The target is a PadR family transcriptional regulator from a Tissierellia bacterium, a member of a family of DNA-binding proteins. Its sequence here may cover just one domain.

Target sequence: MARDNLSSGALTETTLLVLLCLYNELHGYGIKLKIEEKTKGRVELGMGTLYGALANLEEKNWIKKASVDGRRVNYIITEEGKIQIDNEQVRLTNLLELVKEMKEVHNV

The site joins a helical face, including target M47, Y51 and A55, to a pair of strands and their connecting loop, which carry target K65, V68 and R71. A 66-residue minibinder meets it mainly through helices 2 and 3.

Starting binder: GPDEEAKELLRKATAIAKSGDDSAEAAIEMTDLFKQMIRLFAKHPTPKIKKLQDKAEEAFLNWDMQ

The predicted pose of the binder on its target:
């Protein structure tokens, strides 16, 4: 039988990175900085892009507002958001195994 | 229409920024206004709405003063 099929479509890199930052609560600018740190500067989100992603993820109930600290609104991942990370992890794992298999078949 | 909606979002954001209101409710509303402006521009990507979004972004970032 074929390997287990992915149950959802691919996440964008931005969506995955933002979700990964929110296992603990964090506000928007903190998310931007954490992504820059973890990607060693490769990904620098503009604030419009970041807050557009936050609006979309909140609408999908993949994140929620967790607390407010002064003027900072903190977000946290929901259980549904964690499922989406898990699905993406499976998808990426299966793709990596396919790449390895196809390269091996073709001696590359 | 979308121009009038964008102007109203900016007016509200500006009013919060000028008010000195540091409540949790103001922080939530300000952040939500910025997100609403971004979504409005995504739906109606005109130069006029882009300019209003840029002004709303400036108001939000100055308000936040991270």
């Amino acid at each position: 039988m074929a390997r287990d099929n992915l149950s959802s479509g691919a996440l964008t890199e931005t969506t995955l990175l933002v979700l990964l930052c929110l296992y603990n609560e964090l506000h928007g600018y903190g998310i931007k900085l954490k992504i820059e740190e973890k990607t060693k500067g490769r990904v620098e989100l503009g604030m419009g892009t970041l807050y557009g992603a936050l609006a979309n993820l909140e609408e999908k109930n993949w994140i929620k507002k967790a607390s407010v600290d002064g003027r900072r609104v903190n977000y946290i991942i929901t259980e549904e958001g964690k499922i989406q990370i898990d699905n993406e992890q499976v998808r990426l794992t299966n793709l990596l195994e396919l790449v390895k298999e196809m390269k091996e078949v073709h001696n590359v | 229409g979308p121009d009038e909606e964008a102007k109203e979002l900016l007016r509200k954001a500006t009013a919060i920024a000028k008010s000195g209101d540091d409540s949790a409710e103001a922080a939530i509303e300000m952040t939500d206004l910025f997100k609403q402006m971004i979504r409005l521009f995504a739906k109606h990507p005109t130069p006029k709405i882009k300019k209003l979004q840029d002004k709303a972004e400036e108001a939000f970032l100055n308000w936040d003063m991270q």

All structures and binding outcomes here are computed, not measured. Each design mutates the template, meaning the best binder so far, and is compared with it.

## Design 1: K35R

Binder K35, in helix 2, lies against target Y51, L54 and A55, forms a salt bridge with E58, hydrogen-bonds to Y75 and sits near the like-charged K65. True or false: K35R would boost affinity.

Prediction: False; affinity drops sharply. No reliable bound structure emerges. Arginine keeps the charge, so its bulkier tip may fit poorly in this crowded spot.

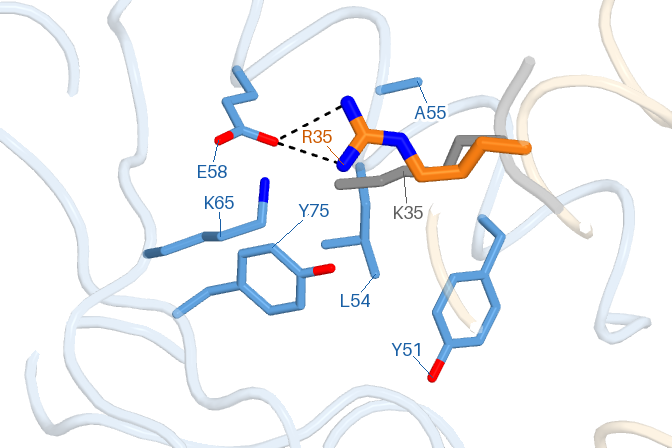
K35R beside target Y51, E58, K65 and Y75, with the old side chain gray, the new one orange and target residues blue. Throughout, dashed lines are the polar contacts of just the one model drawn; the text goes by what most predictions agree on, which may be fewer bonds.

## Design 2: E57Q

Binder E57, in helix 3, only grazes target M47. Does E57Q make a better or a worse binder?

Prediction: Neither; it stays comparable. Q57 brushes target M47 and G48, and the lost charge apparently matters little at this edge.

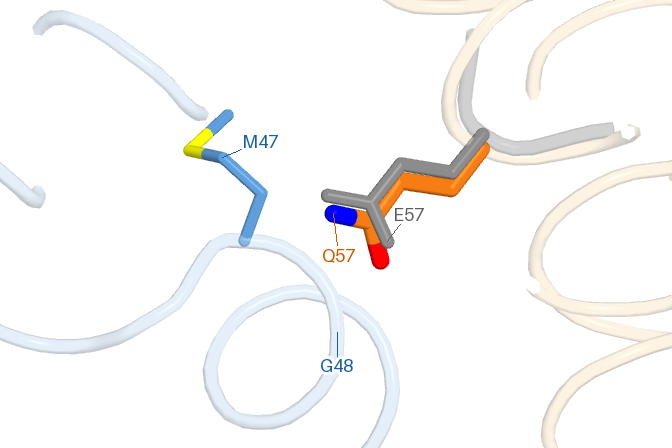
E57Q with target M47 and G48.

## Design 3: D32K

Binder D32, in helix 2, forms a salt bridge with target K65 and lies near the like-charged E58. Does D32K strengthen the binder's hold?

Prediction: No, binding gets much weaker. The complex cannot be modelled with confidence. The reversed charge probably turns attraction to target K65 into repulsion.

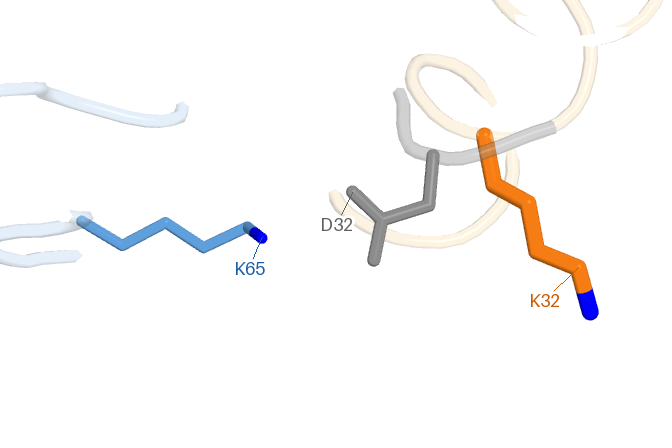
D32K with target K65.

## Design 4: A27Y

Binder A27, in helix 2, rests against target R71. Which way does binding move with A27Y?

Prediction: Steeply downward. The binder finds no dependable placement, suggesting that an aromatic ring has no room beside the target loop.

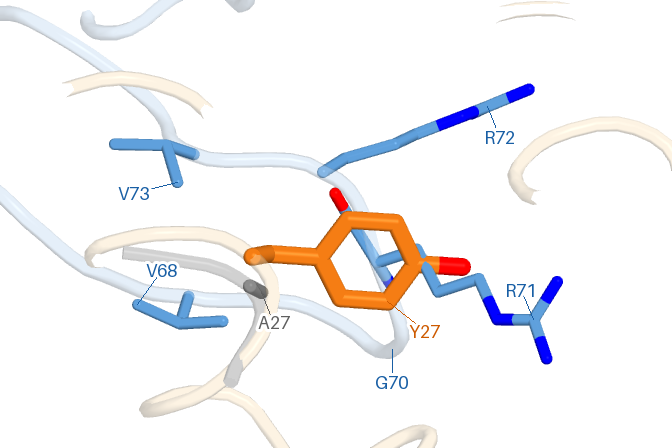
A27Y laid onto the template's pose, with target V68, G70, R71, R72 and V73.

## Design 5: A24P/W63Y

Binder A24, early in helix 2, touches target V68. Binder W63, in helix 3, leans on target R71 and hydrogen-bonds to it through the backbone. Could A24P/W63Y weaken the interaction?

Prediction: Unlikely; it should strengthen it, and this becomes the template. Both positions keep their contacts. Binder G20 gains a backbone hydrogen bond to target R71, binder Q66 settles against that arginine, and binder F34 reaches target M47, while binder K35 leaves target L54. Proline may steady the start of the helix, or tyrosine may fit R71 better, but their effects cannot be separated.

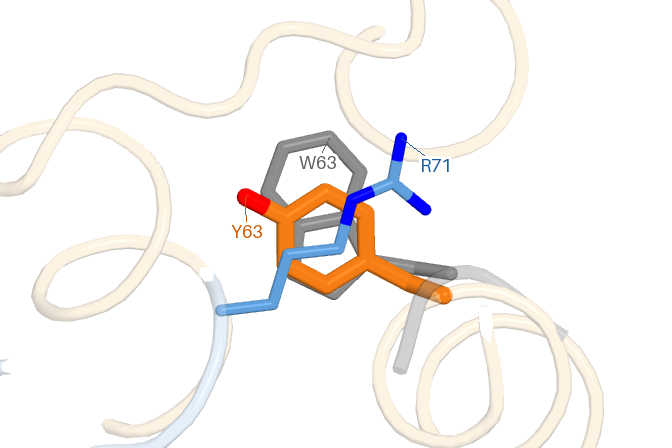
W63Y with target R71.

## Design 6: E58R/M65D

In helix 3, binder E58 has no lasting target contact, and binder M65 touches target Y29. True or false: E58R/M65D would raise affinity.

Prediction: False; affinity stays level, and the template stands. Neither new residue engages the target steadily, so the methionine's contact seems dispensable.

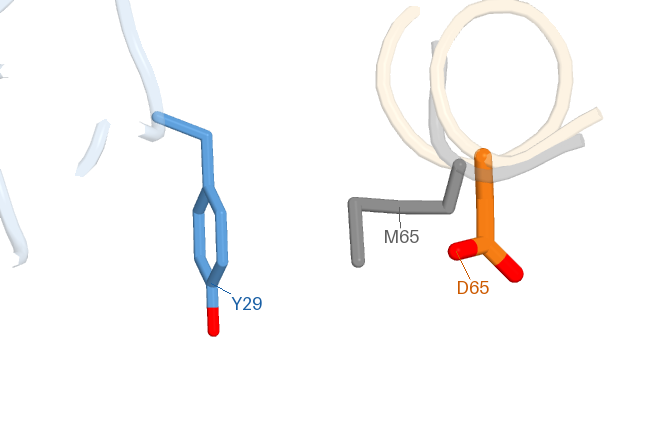
M65D with target Y29.

## Design 7: D22T

Binder D22, in the loop before helix 2, lies against target R71 and forms a salt bridge with it. Is the D22T variant a better or a worse binder?

Prediction: A worse binder. T22 still touches the arginine but is neutral, so the lost salt bridge is the likely cost.

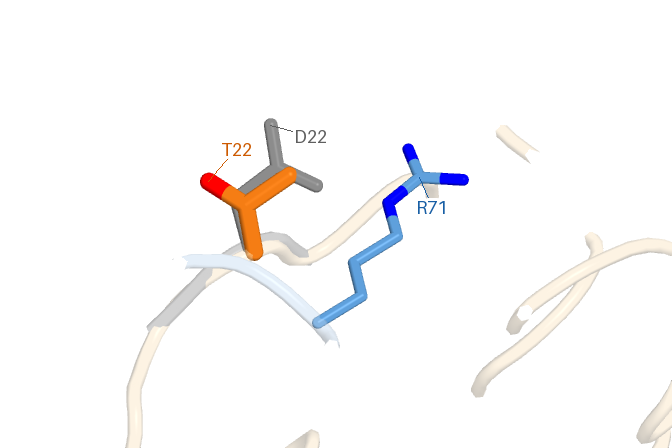
D22T with target R71.

## Design 8: F60W/M65R

In helix 3, binder F60 packs against target Y51, and binder M65 against target Y29. Does F60W/M65R tighten binding?

Prediction: No, binding becomes far weaker. W60 touches both target Y51 and M47, but binder L61 loses M47 and R65 finds no steady partner. Since design 6 tolerates losing the methionine, the oversized tryptophan is a plausible cause, though the arginine could contribute.

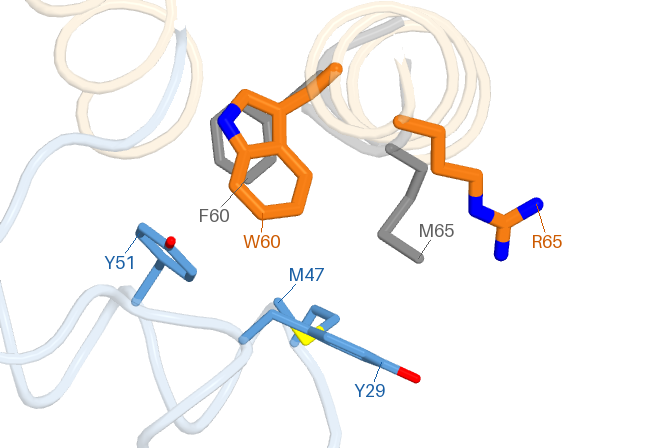
F60W/M65R with target Y29, M47 and Y51.

## Design 9: I28Y

Binder I28, in helix 2, sits against K65 and V68 on the target's strands. In which direction does I28Y shift binding?

Prediction: Downward; binding deteriorates. Y28 keeps those neighbors and adds target V73, but binder K35 slips off target Y51. The ring may push helix 2 out of position.

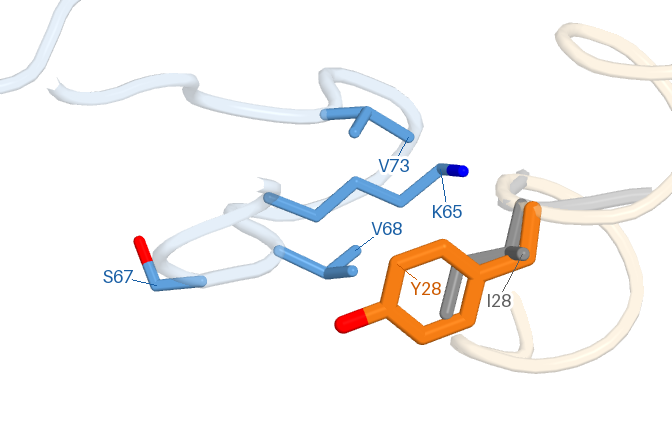
I28Y with target K65, S67, V68 and V73.

## Design 10: I38V

Binder I38, in helix 2, covers target G48, Y51 and G52. Could I38V loosen the interaction?

Prediction: Unlikely; it should strengthen it, and I38V joins the template. V38 touches only target G48, while binder R39 moves its hydrogen bond from the backbone of target A55 to N56. Glycines leave this target surface flat, and a shorter side chain may let the helices settle together more comfortably.

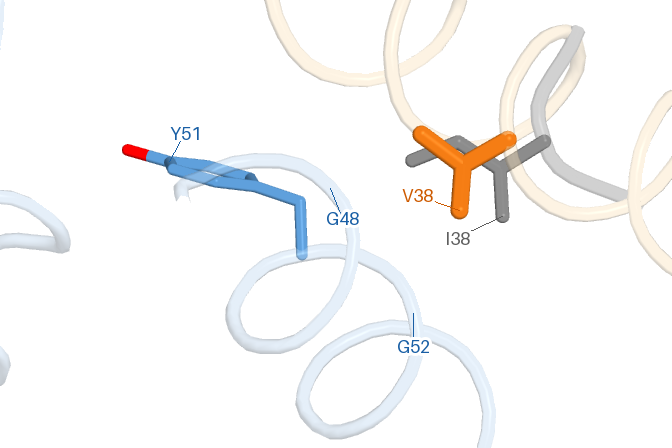
I38V with target G48, Y51 and G52.

## Design 11: I28W

Binder I28 again starts out against the target's strands at K65 and V68. True or false: I28W would increase affinity.

Prediction: False; affinity falls a long way. W28 keeps target K65 but loses V68. Tryptophan fares even worse than tyrosine, which suggests limited space here.

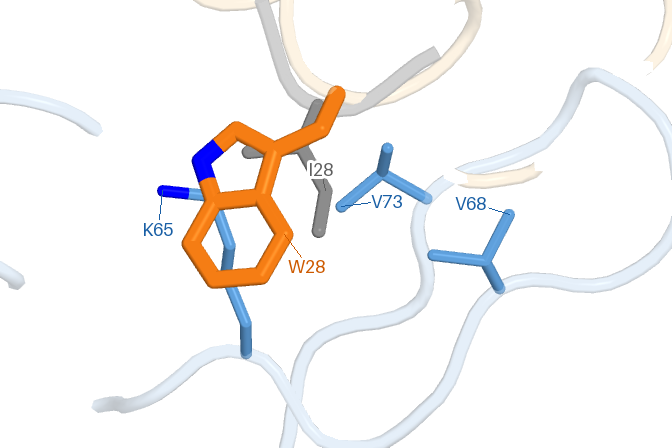
I28W with target K65, V68 and V73.

## Design 12: K35I

In the current template, binder K35 touches target Y51, L54 and A55, bonds with E58 and Y75, and lies near the positive K65. Does K35I yield a better or a worse binder?

Prediction: A better binder, and the new template. I35 packs against target Y51 and A55, and binder F34 gains target G48. The lysine's polar bonds disappear, as do binder D32's salt bridge to target K65 and binder R39's packing against target A55. Taken with K35R, this suggests that the spot prefers a compact hydrophobic group to a long, charged one that is costly to bury.

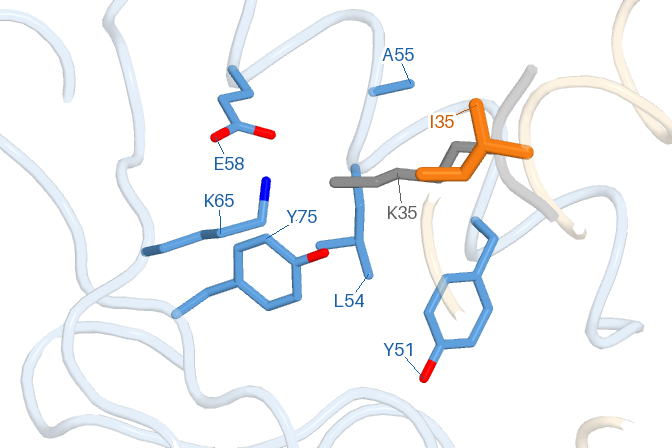
K35I with target Y51, L54, A55, E58, K65 and Y75.

## Design 13: E57Y/F60Q

Binder E57 now rests on target M47, and binder F60 on target Y51. Does E57Y/F60Q give the binder a firmer hold?

Prediction: No, binding weakens greatly. The new residues keep those partners, but binder F34, L61 and Q66 lose target G48, M47 and R71, respectively. Polar glutamine may be a poor substitute for a ring against Y51, although neither mutation is tested alone.

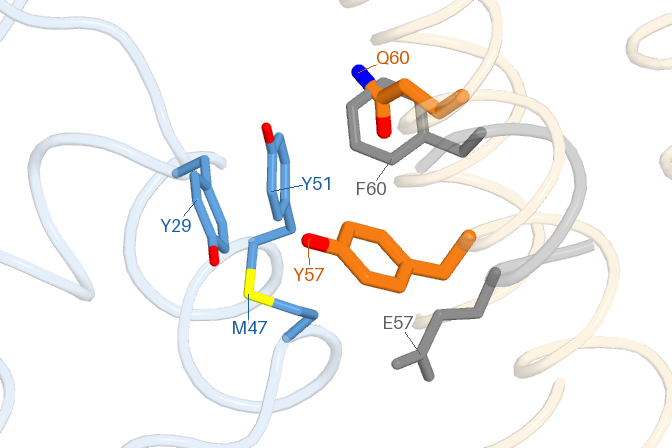
E57Y/F60Q with target Y29, M47 and Y51.

## Design 14: F60Y

Binder F60 presses its ring against target Y51. Which way, if any, does F60Y move binding?

Prediction: Downward. Y60 hydrogen-bonds to target Y51 and reaches M47, and binder D32 regains its salt bridge, while binder F34 loses target G48. The added contacts do not explain the decline; perhaps the hydroxyl disturbs a snug hydrophobic fit.

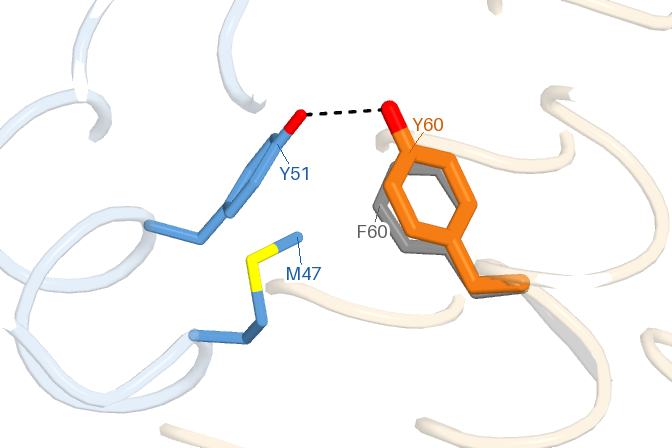
F60Y with target M47 and Y51.

## Design 15: D64T

Binder D64, late in helix 3, only skims target H27, Y29, R71 and R72. Could D64T weaken the interaction?

Prediction: Unlikely; it should bind more strongly, so D64T is carried forward. T64 hydrogen-bonds through its backbone to target R72. Threonine may help indirectly, by letting the end of the helix sit where that bond can form.

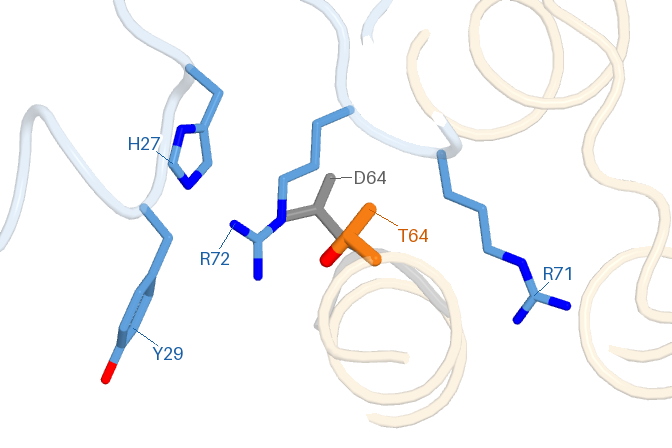
D64T with target H27, Y29, R71 and R72.

## Design 16: L61Y

Binder L61, in helix 3, contacts target M47. True or false: L61Y would improve affinity.

Prediction: False; affinity is about the same, and leucine stays. Y61 shifts to target Y29, which binder M65 gives up, while binder F60 picks up target M47. The exchanges appear to cancel out.

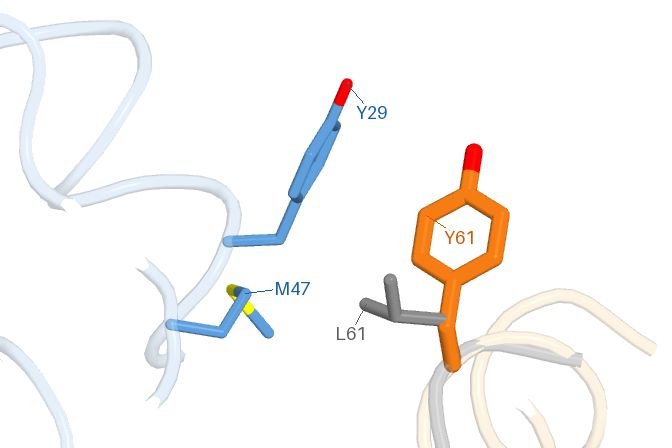
L61Y with target Y29 and M47.

## Design 17: G20A

Binder G20, in the loop before helix 2, hydrogen-bonds through its backbone to target R71. Does G20A make the binder better or worse?

Prediction: Neither, so the template is unchanged. A20 keeps the bond, which evidently has room for a methyl group beside it.

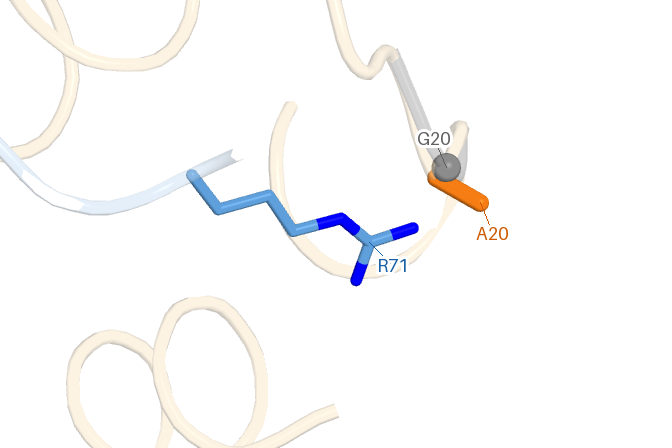
G20A with target R71.

## Design 18: E57V

Binder E57 lies against target M47. Does E57V strengthen binding?

Prediction: No, binding stays roughly where it was, and glutamate remains. V57 keeps that contact. Binder F60 gains target M47 and binder L61 gains target Y29, while binder F34 loses target G48. As with E57Q, this edge seems indifferent to the charge.

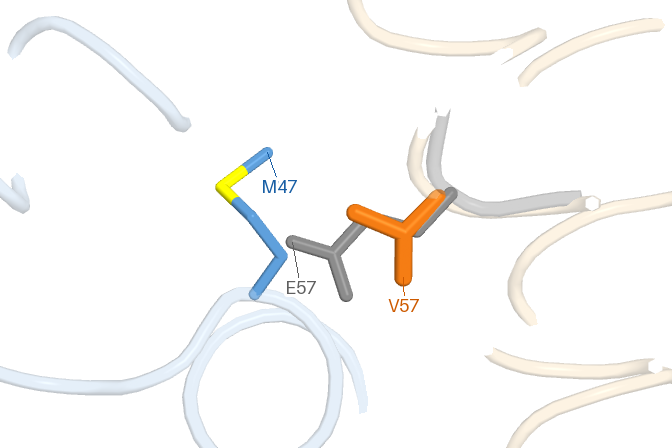
E57V with target M47.

## Design 19: A27E

Binder A27 still sits against target R71. In what direction does A27E take binding?

Prediction: Sharply downward. E27 touches target R72 and V73 and hydrogen-bonds to their backbone, but binder G20 and Q66 lose target R71, and binder I28 loses target V68. Like tyrosine, glutamate is probably too large here, and it seems to disrupt the grip on the loop.

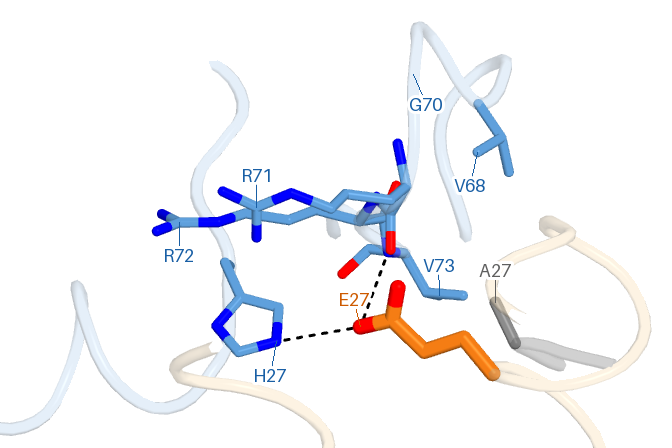
A27E with target H27, V68, G70, R71, R72 and V73.

## What the target wants

The best binder is design 15, which carries A24P/K35I/I38V/W63Y/D64T. It has a confidently modelled interface and is predicted to bind far better than the starting binder.

Final binder: GPDEEAKELLRKATAIAKSGDDSPEAAIEMTDLFIQMVRLFAKHPTPKIKKLQDKAEEAFLNYTMQ

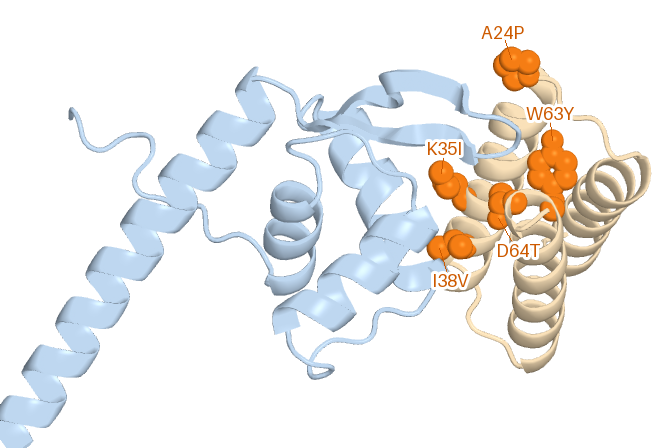
The final complex, with the target pale blue, the binder pale orange and side chains that differ from the start as orange spheres.

On the target's helical face, the predictions favor close hydrophobic packing. Binder T31, F34, I35 and F60 surround target Y51, with phenylalanine the best residue tried at 60, isoleucine preferred to lysine or arginine at 35, and a small valine at 38 over target G48. Binder R39 adds polar bonds to target N56 and E59.

At the strands and loop, the predictions favor a negative charge at binder 22 for target R71, a small alanine at 27, and isoleucine at 28 against target V68. They also favor binder P24 and Y63, tested only together, and T64. Backbone hydrogen bonds from binder 20, 63 and 64 hold target R71 and R72.

Binder positions 20, 57, 58, 61 and 65 tolerate some substitutions without predicted gain. The changes to avoid are larger side chains at binder 27, 28 and 60, a positive charge at 32 or 35 near target K65, and loss of the acid at 22.